Mutating a helical minibinder against a bacterial ligand-binding domain protein

This site asks a binder to cover nonpolar patches while satisfying the hydroxyls, amides and charges scattered among them, across both helices and loops. It belongs to a soluble ligand binding domain-containing protein from Bacteria division WOR-3.

Target sequence: MFLLMLLTISPHVYLLPNDAVEIDIWHQPNLSGKYLVDADTSLNIPLLGKLNIKNIPADSLERMLIDEFHKYYGDIFLTVNIYYQISVFGEVKLPGKYYLKSNENLANLLAMAGGPTSNGNIGKIKILNVGKERSVNFEKILKSGKKIDELNLKPGDVVIVPRRFMPALQEWSVLLSIGTLILQILIYAR

The starting binder, an 85-residue design with two helices: DKEFQKALFELHEDMEKIHKEGLKYYKEQGDELSEKLKEAAKKGNSEEIIKLLLALEKLDKAYENFIKNYIKFEILLIIVILISL

Predicted starting complex, target first:
Amino acid sequence: MFLLMLLTISPHVYLLPNDAVEIDIWHQPNLSGKYLVDADTSLNIPLLGKLNIKNIPADSLERMLIDEFHKYYGDIFLTVNIYYQISVFGEVKLPGKYYLKSNENLANLLAMAGGPTSNGNIGKIKILNVGKERSVNFEKILKSGKKIDELNLKPGDVVIVPRRFMPALQEWSVLLSIGTLILQILIYAR
Amino acid sequence: DKEFQKALFELHEDMEKIHKEGLKYYKEQGDELSEKLKEAAKKGNSEEIIKLLLALEKLDKAYENFIKNYIKFEILLIIVILISL
Repeated sequence: MFLLMLLTISPHVYLLPNDAVEIDIWHQPNLSGKYLVDADTSLNIPLLGKLNIKNIPADSLERMLIDEFHKYYGDIFLTVNIYYQISVFGEVKLPGKYYLKSNENLANLLAMAGGPTSNGNIGKIKILNVGKERSVNFEKILKSGKKIDELNLKPGDVVIVPRRFMPALQEWSVLLSIGTLILQILIYAR
Repeated sequence: DKEFQKALFELHEDMEKIHKEGLKYYKEQGDELSEKLKEAAKKGNSEEIIKLLLALEKLDKAYENFIKNYIKFEILLIIVILISL
């Protein structure tokens, strides 16, 4: 019994507050739009009202919405696009919060943020979620094309691109060059 | 000896120009790639995003090598200046 239950259990992704659901309903522009998940984990959709989605898997939302709209329309065609609000910090051009489509990954997120900076250690990107942490070697994945599933993100993820351990060599190159000039001026002046 | 120190001064001035132009070049190229990355993200072009991220990584490695080589040259130049006093 327990062993069979463990083999059939699949993890589901659940939306969090500030995630978004984009609904595109054919011939119904008044009902189409991007709807934010409220603090109580609900969607407020015209005609349907307040829908609690706390226990509804993200991959079940399209079916649920089709069923709810069938109460008002006998023949309806809609599509659903799910967006996660994910934060990016550290050594990226534009740190901040971004809306990432559920079929997009860390590469898309980094591109939205303008890419990593030259000081960024993309070999040790950290992904935090509710007290859990994992490290992604993005550099290796990018070059090899393997383990692309490690780039997948989920609701509540916070991405941190850490700084390289050694300081910026550029600053040292400038200081050294200034020091050489000063040395040559002192030699000239004597 | 005086002629040699003057030649070293002129060499350092030439290398300073190369250093300054190199720093400008790599910054400009990095900013250009960053803008292209943001544009590719808006279009959802995942293939272009991977291409641009690979190009950025390659640019960052070339920049690091440029800086390392300049530092090596400056250290060598300082040593030659001091020995020839």

All structures and outcomes here come from computation, not experiment. Each round mutates the best design so far, called the parent.

Round 1 makes Y63F in binder helix 2, where Tyr63 hydrogen-bonds to target Gln170. The binder with Y63F is a predicted hit comparable to the parent, which stays. Phe63 still touches Gln170, so the hydroxyl appears dispensable.

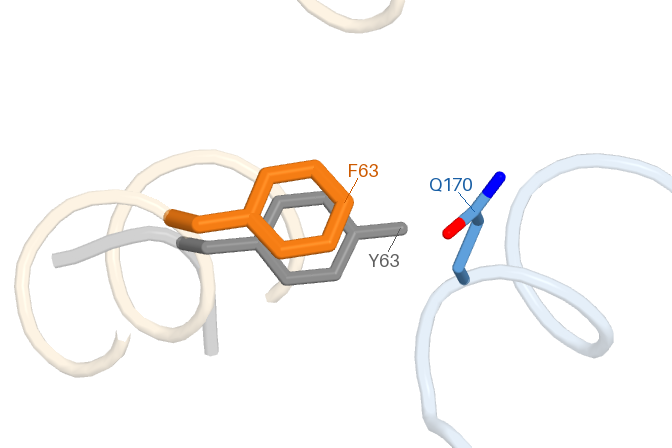
Y63F beside target Gln170, with the old side chain gray, the new one orange and target residues blue. In every panel, a dashed line is a polar contact in that particular model; the text counts only contacts that most of the models share.

Round 2 pairs S46Q and L53F in helix 2. Ser46 hydrogen-bonds to target Asn108, and Leu53 lies against target Ala107, Phe138 and Leu142. The pair seems to leave predicted affinity intact and is not kept. Gln46 preserves the hydrogen bond and Phe53 adds target Leu110 and Ala111, while binder Asp60 leaves target Ser118. Gains and losses may cancel.

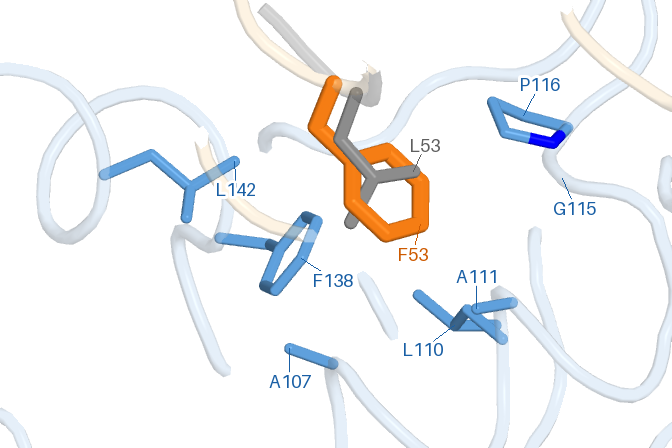
L53F among target Ala107, Leu110, Ala111, Phe138 and Leu142.

Round 3 combines L37F and E74L. Leu37 in helix 1 touches target Ala111; Glu74 in helix 2 lies along target Leu176 and Ser177 and hydrogen-bonds to Thr180. The variant is predicted to bind far worse and is dropped. It cannot be placed reliably on the target, so crowding at 37 and a lost hydrogen bond at 74 remain only possible causes.

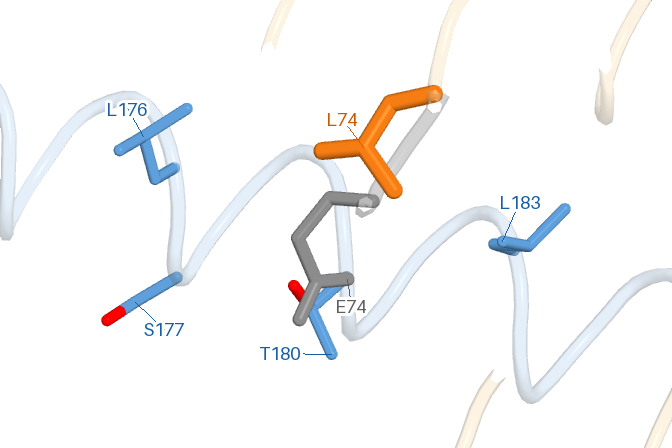
E74L beside target Leu176, Ser177, Thr180 and Leu183.

Round 4 makes I49L and I81L in helix 2. Ile49 meets target Ala107, Asn108 and Ala111, and Ile81 meets target Leu183 and Gln184. The computed verdict is a greatly impaired binder, so the parent stays. Leu81 adds target Ile187, but Leu49 loses Ala107. Nearby, binder Ser46 loses its hydrogen bond, and binder Ile50 and Leu53 leave target Leu142. Altered branching at 49 may unsettle this patch, though neither mutation is isolated.

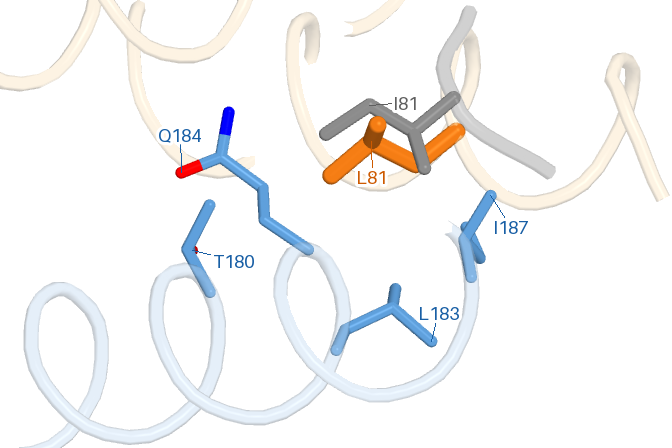
I81L beside target Thr180, Leu183, Gln184 and Ile187.

Round 5 tries E16K and I49W. Glu16 in helix 1 hydrogen-bonds to target Ser177, and Ile49 covers target Ala107, Asn108 and Ala111. Predicted affinity stands far below that of the parent, which stays. No dependable complex emerges, though tryptophan is plausibly too bulky for this close approach to a target helix.

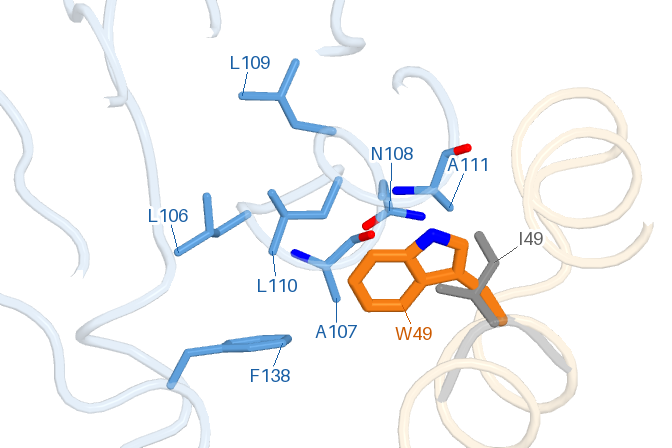
I49W laid onto the parent's pose, near target Ala107, Asn108 and Ala111.

Round 6 makes L54E and K68F in helix 2. Leu54 touches target Leu142 and Lys143, and Lys68 touches target Leu169. This binder is a weaker predicted hit and is set aside. Glu54 retains only Leu142, forming no salt bridge to Lys143, and Phe68 finds no lasting partner. Either loss could matter.

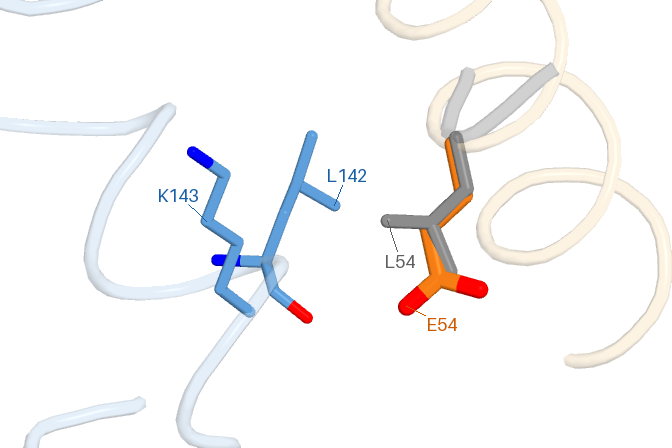
L54E beside target Leu142 and Lys143.

Round 7 joins I49L, over target Ala107, Asn108 and Ala111, with E74S, where glutamate hydrogen-bonds to target Thr180. The pair seems to diminish predicted affinity sharply and is discarded. The binding geometry is too uncertain to read. Serine may be too short to reach Thr180, but I49L also features in round 4's decline.

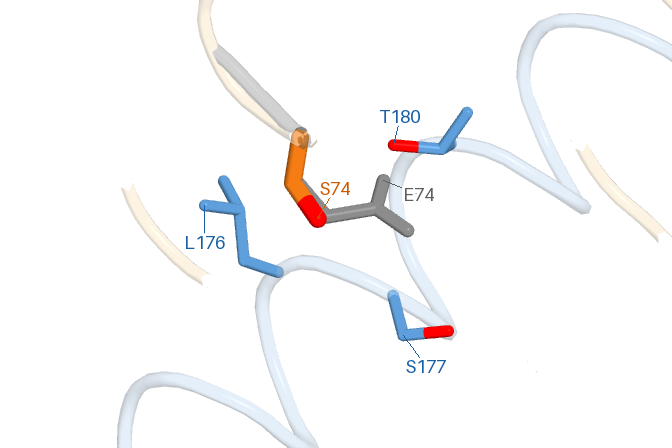
E74S laid onto the parent's pose, near target Leu176, Ser177 and Thr180.

Round 8 makes L23M in helix 1, where Leu23 touches target Gln170. The variant is expected to bind about as well, and the parent stays. Met23 touches target Val174 instead, apparently an even trade.

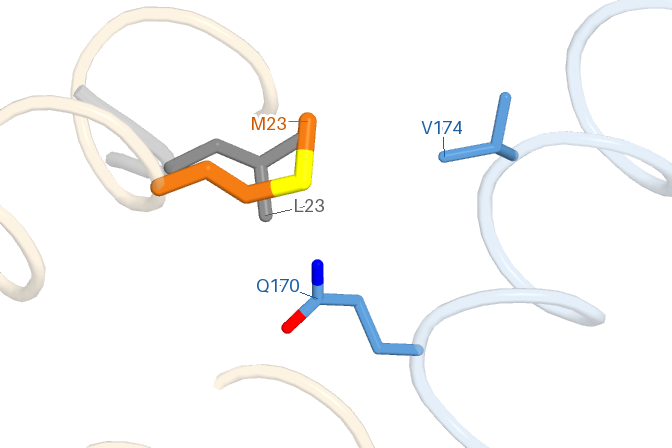
L23M near target Gln170 and Val174.

Round 9 makes A41F in helix 1, where Ala41 sits against target Ala111 and Met112. The modelled verdict is a severely impaired binder, and alanine stays. The variant has no trustworthy placement, probably because a ring cannot fit where a methyl group sits between helices.

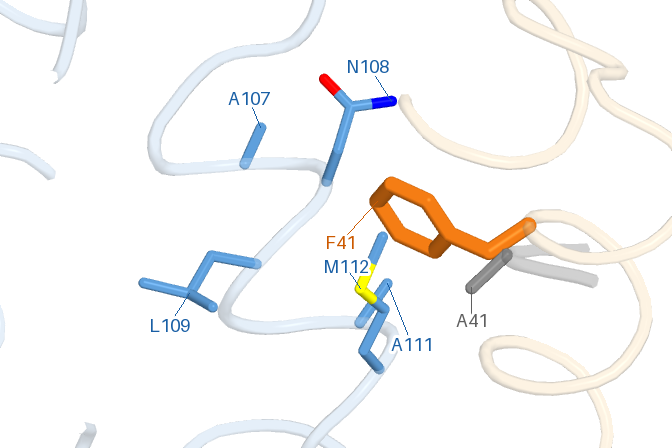
A41F laid onto the parent's pose, near target Asn108, Ala111 and Met112.

Round 10 makes S46Q alone, replacing the serine that hydrogen-bonds to target Asn108. Predicted affinity stands above that of the parent, and this variant takes its place. Gln46 keeps the bond, perhaps with better geometry from its longer reach, and distant binder Leu77 now touches target Thr180. In hindsight, L53F probably offsets this benefit in round 2.

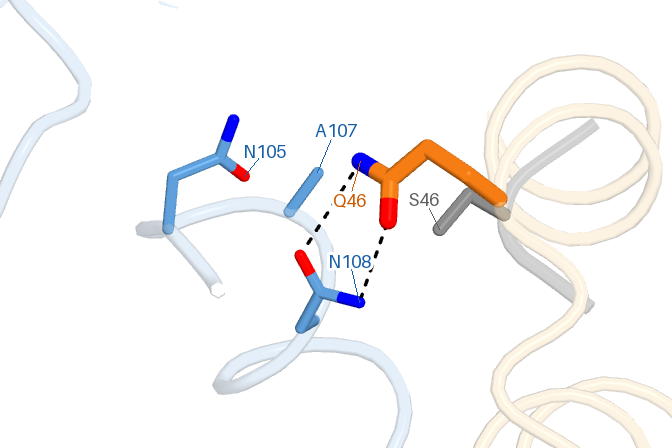
S46Q near target Asn105, Ala107 and Asn108.

Round 11 adds K38R and I67L. Lys38 in helix 1 rests against target loop residues Leu94 and Gly114, and Ile67 in helix 2 against target Leu169. This binder is a stronger predicted hit and becomes the parent. Arg38 keeps the same partners, Leu67 adds target Gln170, and binder Ser34 settles against Gly114. Closer packing with unchanged charge may explain the gain, but neither mutation can claim it alone.

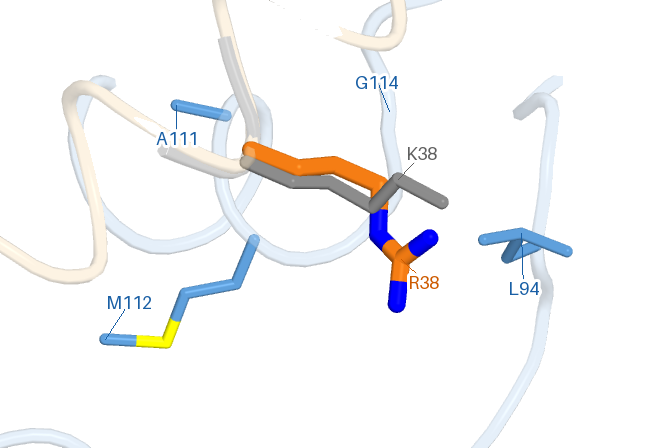
K38R near target Leu94, Ala111, Met112 and Gly114.

Round 12 makes L53F and L56D in helix 2. Leu53 meets target Ala107, Phe138 and Leu142, and Leu56 covers target loop residues Gly115 and Pro116. The pair seems to diminish computed affinity and is dropped. Phe53 spreads further, but Asp56 only grazes Pro116, and binder Glu64 loses its salt bridge to target Arg164. A short, charged side chain likely suits the nonpolar proline ring poorly, and Phe53 may contribute.

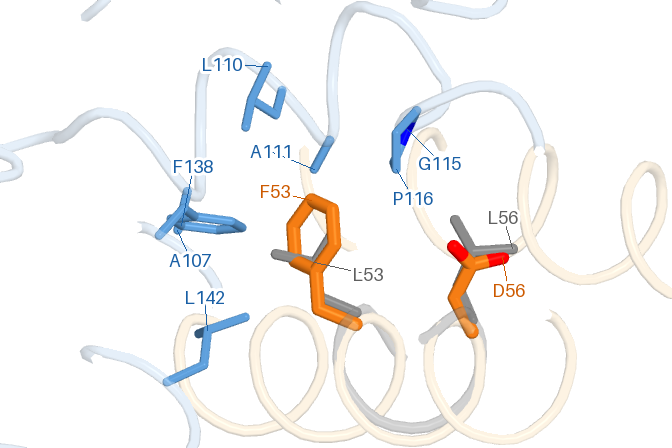
L53F and L56D near target Ala107, Gly115, Pro116, Phe138 and Leu142.

Round 13 pairs K27N, at a helix 1 position without steady target contact, with L53F, where leucine occupies that same nonpolar patch. The variant is predicted to bind worse, so the parent stays. Phe53 again adds target Leu110 and Ala111, but binder Ser34, Leu54 and Leu56 lose packing against target Gly114, Lys143 and Gly115, respectively. The ring may displace its neighbors, although K27N cannot be excluded.

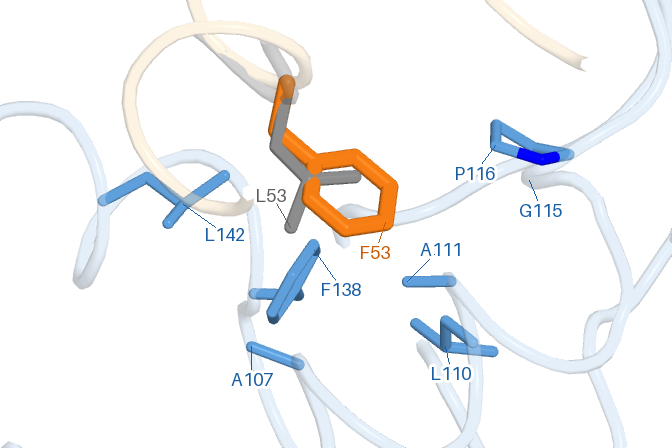
L53F near target Leu110, Ala111, Gly115 and Phe138.

Round 14 makes D14E and K68I. Asp14 in helix 1 has no regular target partner, and Lys68 touches target Leu169. The predicted verdict is an equivalent binder, which is not kept. Ile68 holds Leu169, unlike phenylalanine in round 6, suggesting that aliphatic contact matters more here than charge.

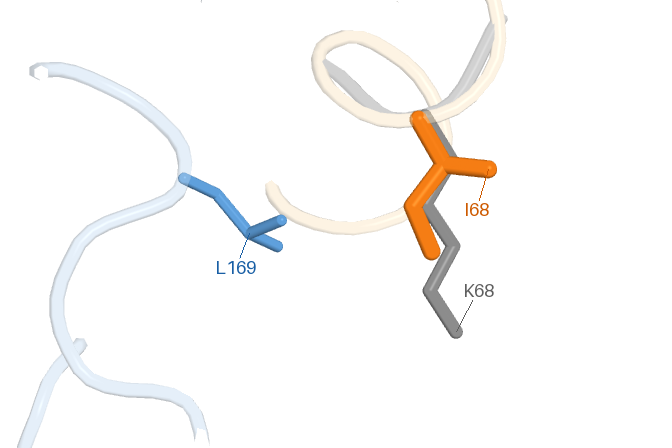
K68I beside target Leu169.

Round 15 tries E16L and L56N. Glu16 hydrogen-bonds to target Ser177, and Leu56 covers target Gly115 and Pro116. Modelled affinity stands below that of the parent, which stays. Leu16 trades the hydrogen bond for contact with target Leu181, binder His12 and His19 lose some nearby contacts, and Asn56 hardly reaches Pro116. Either change could be responsible.

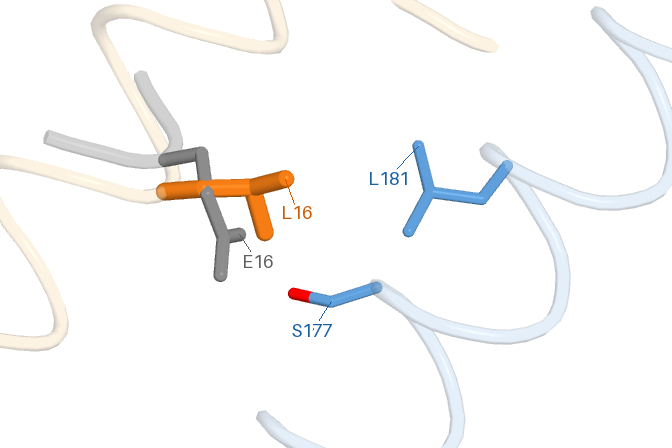
E16L near target Ser177 and Leu181.

Round 16 makes G30K in helix 1, where Gly30 has no persistent target contact. This binder is a weaker predicted hit and is set aside. Lys30 hydrogen-bonds to the backbone of target Pro116 and touches Thr117, but binder Leu56 leaves that loop and binder Leu54 leaves target Lys143. The new bond seems not to repay the lost packing.

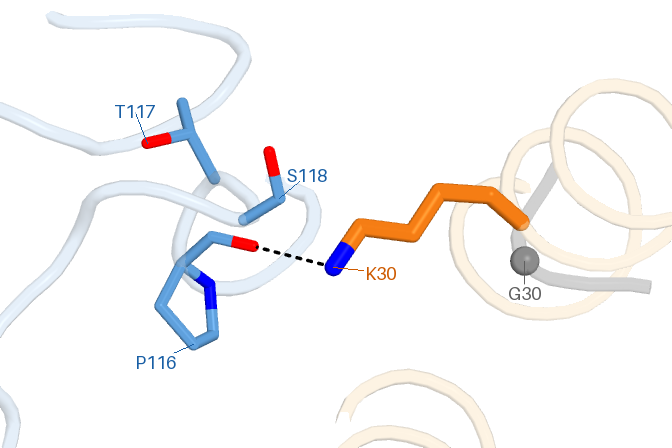
G30K near target Pro116, Thr117 and Ser118.

The best design is that of round 11, which carries K38R, S46Q and I67L and is predicted to bind better than the start: DKEFQKALFELHEDMEKIHKEGLKYYKEQGDELSEKLREAAKKGNQEEIIKLLLALEKLDKAYENFLKNYIKFEILLIIVILISL

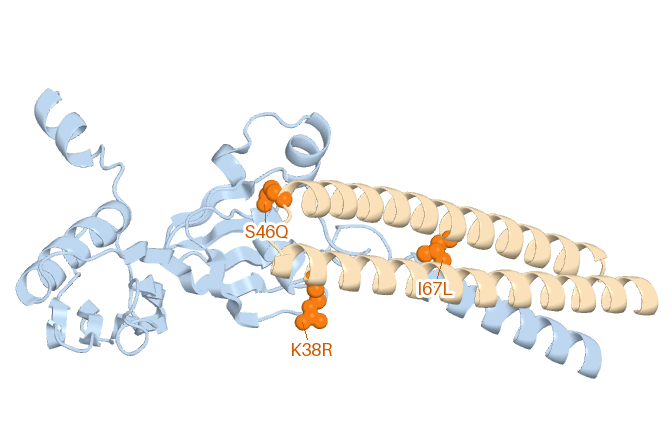
The final complex, with the target pale blue, the binder pale orange and the side chains changed by K38R, S46Q and I67L as orange spheres.

The predictions favor a compact nonpolar face, made of binder Leu37, Ala41, Ile49 and Leu53, over target Ala107, Ala111, Met112, Phe138 and Leu142. Beside it they favor glutamine at binder position 46 for target Asn108, and leucine at 56 for target Pro116. Binder Arg38 and Leu67 are favored as a pair. Along the target helix bearing Ser173, Ser177 and Thr180, the best design keeps the hydrogen-bonding side chains of binder His12, Glu16, His19, Tyr70 and Glu74. Binder positions 23, 63 and 68 tolerate methionine, phenylalanine and isoleucine, respectively.

The predictions most directly disfavor a bulky ring at binder position 41 and lysine at 30. With less certainty, since these mutations come in pairs, they disfavor reshaping Ile49, enlarging Leu53, making Leu56 polar, and replacing Glu16 or Glu74. An added contact appears worthwhile only when the neighboring contacts survive.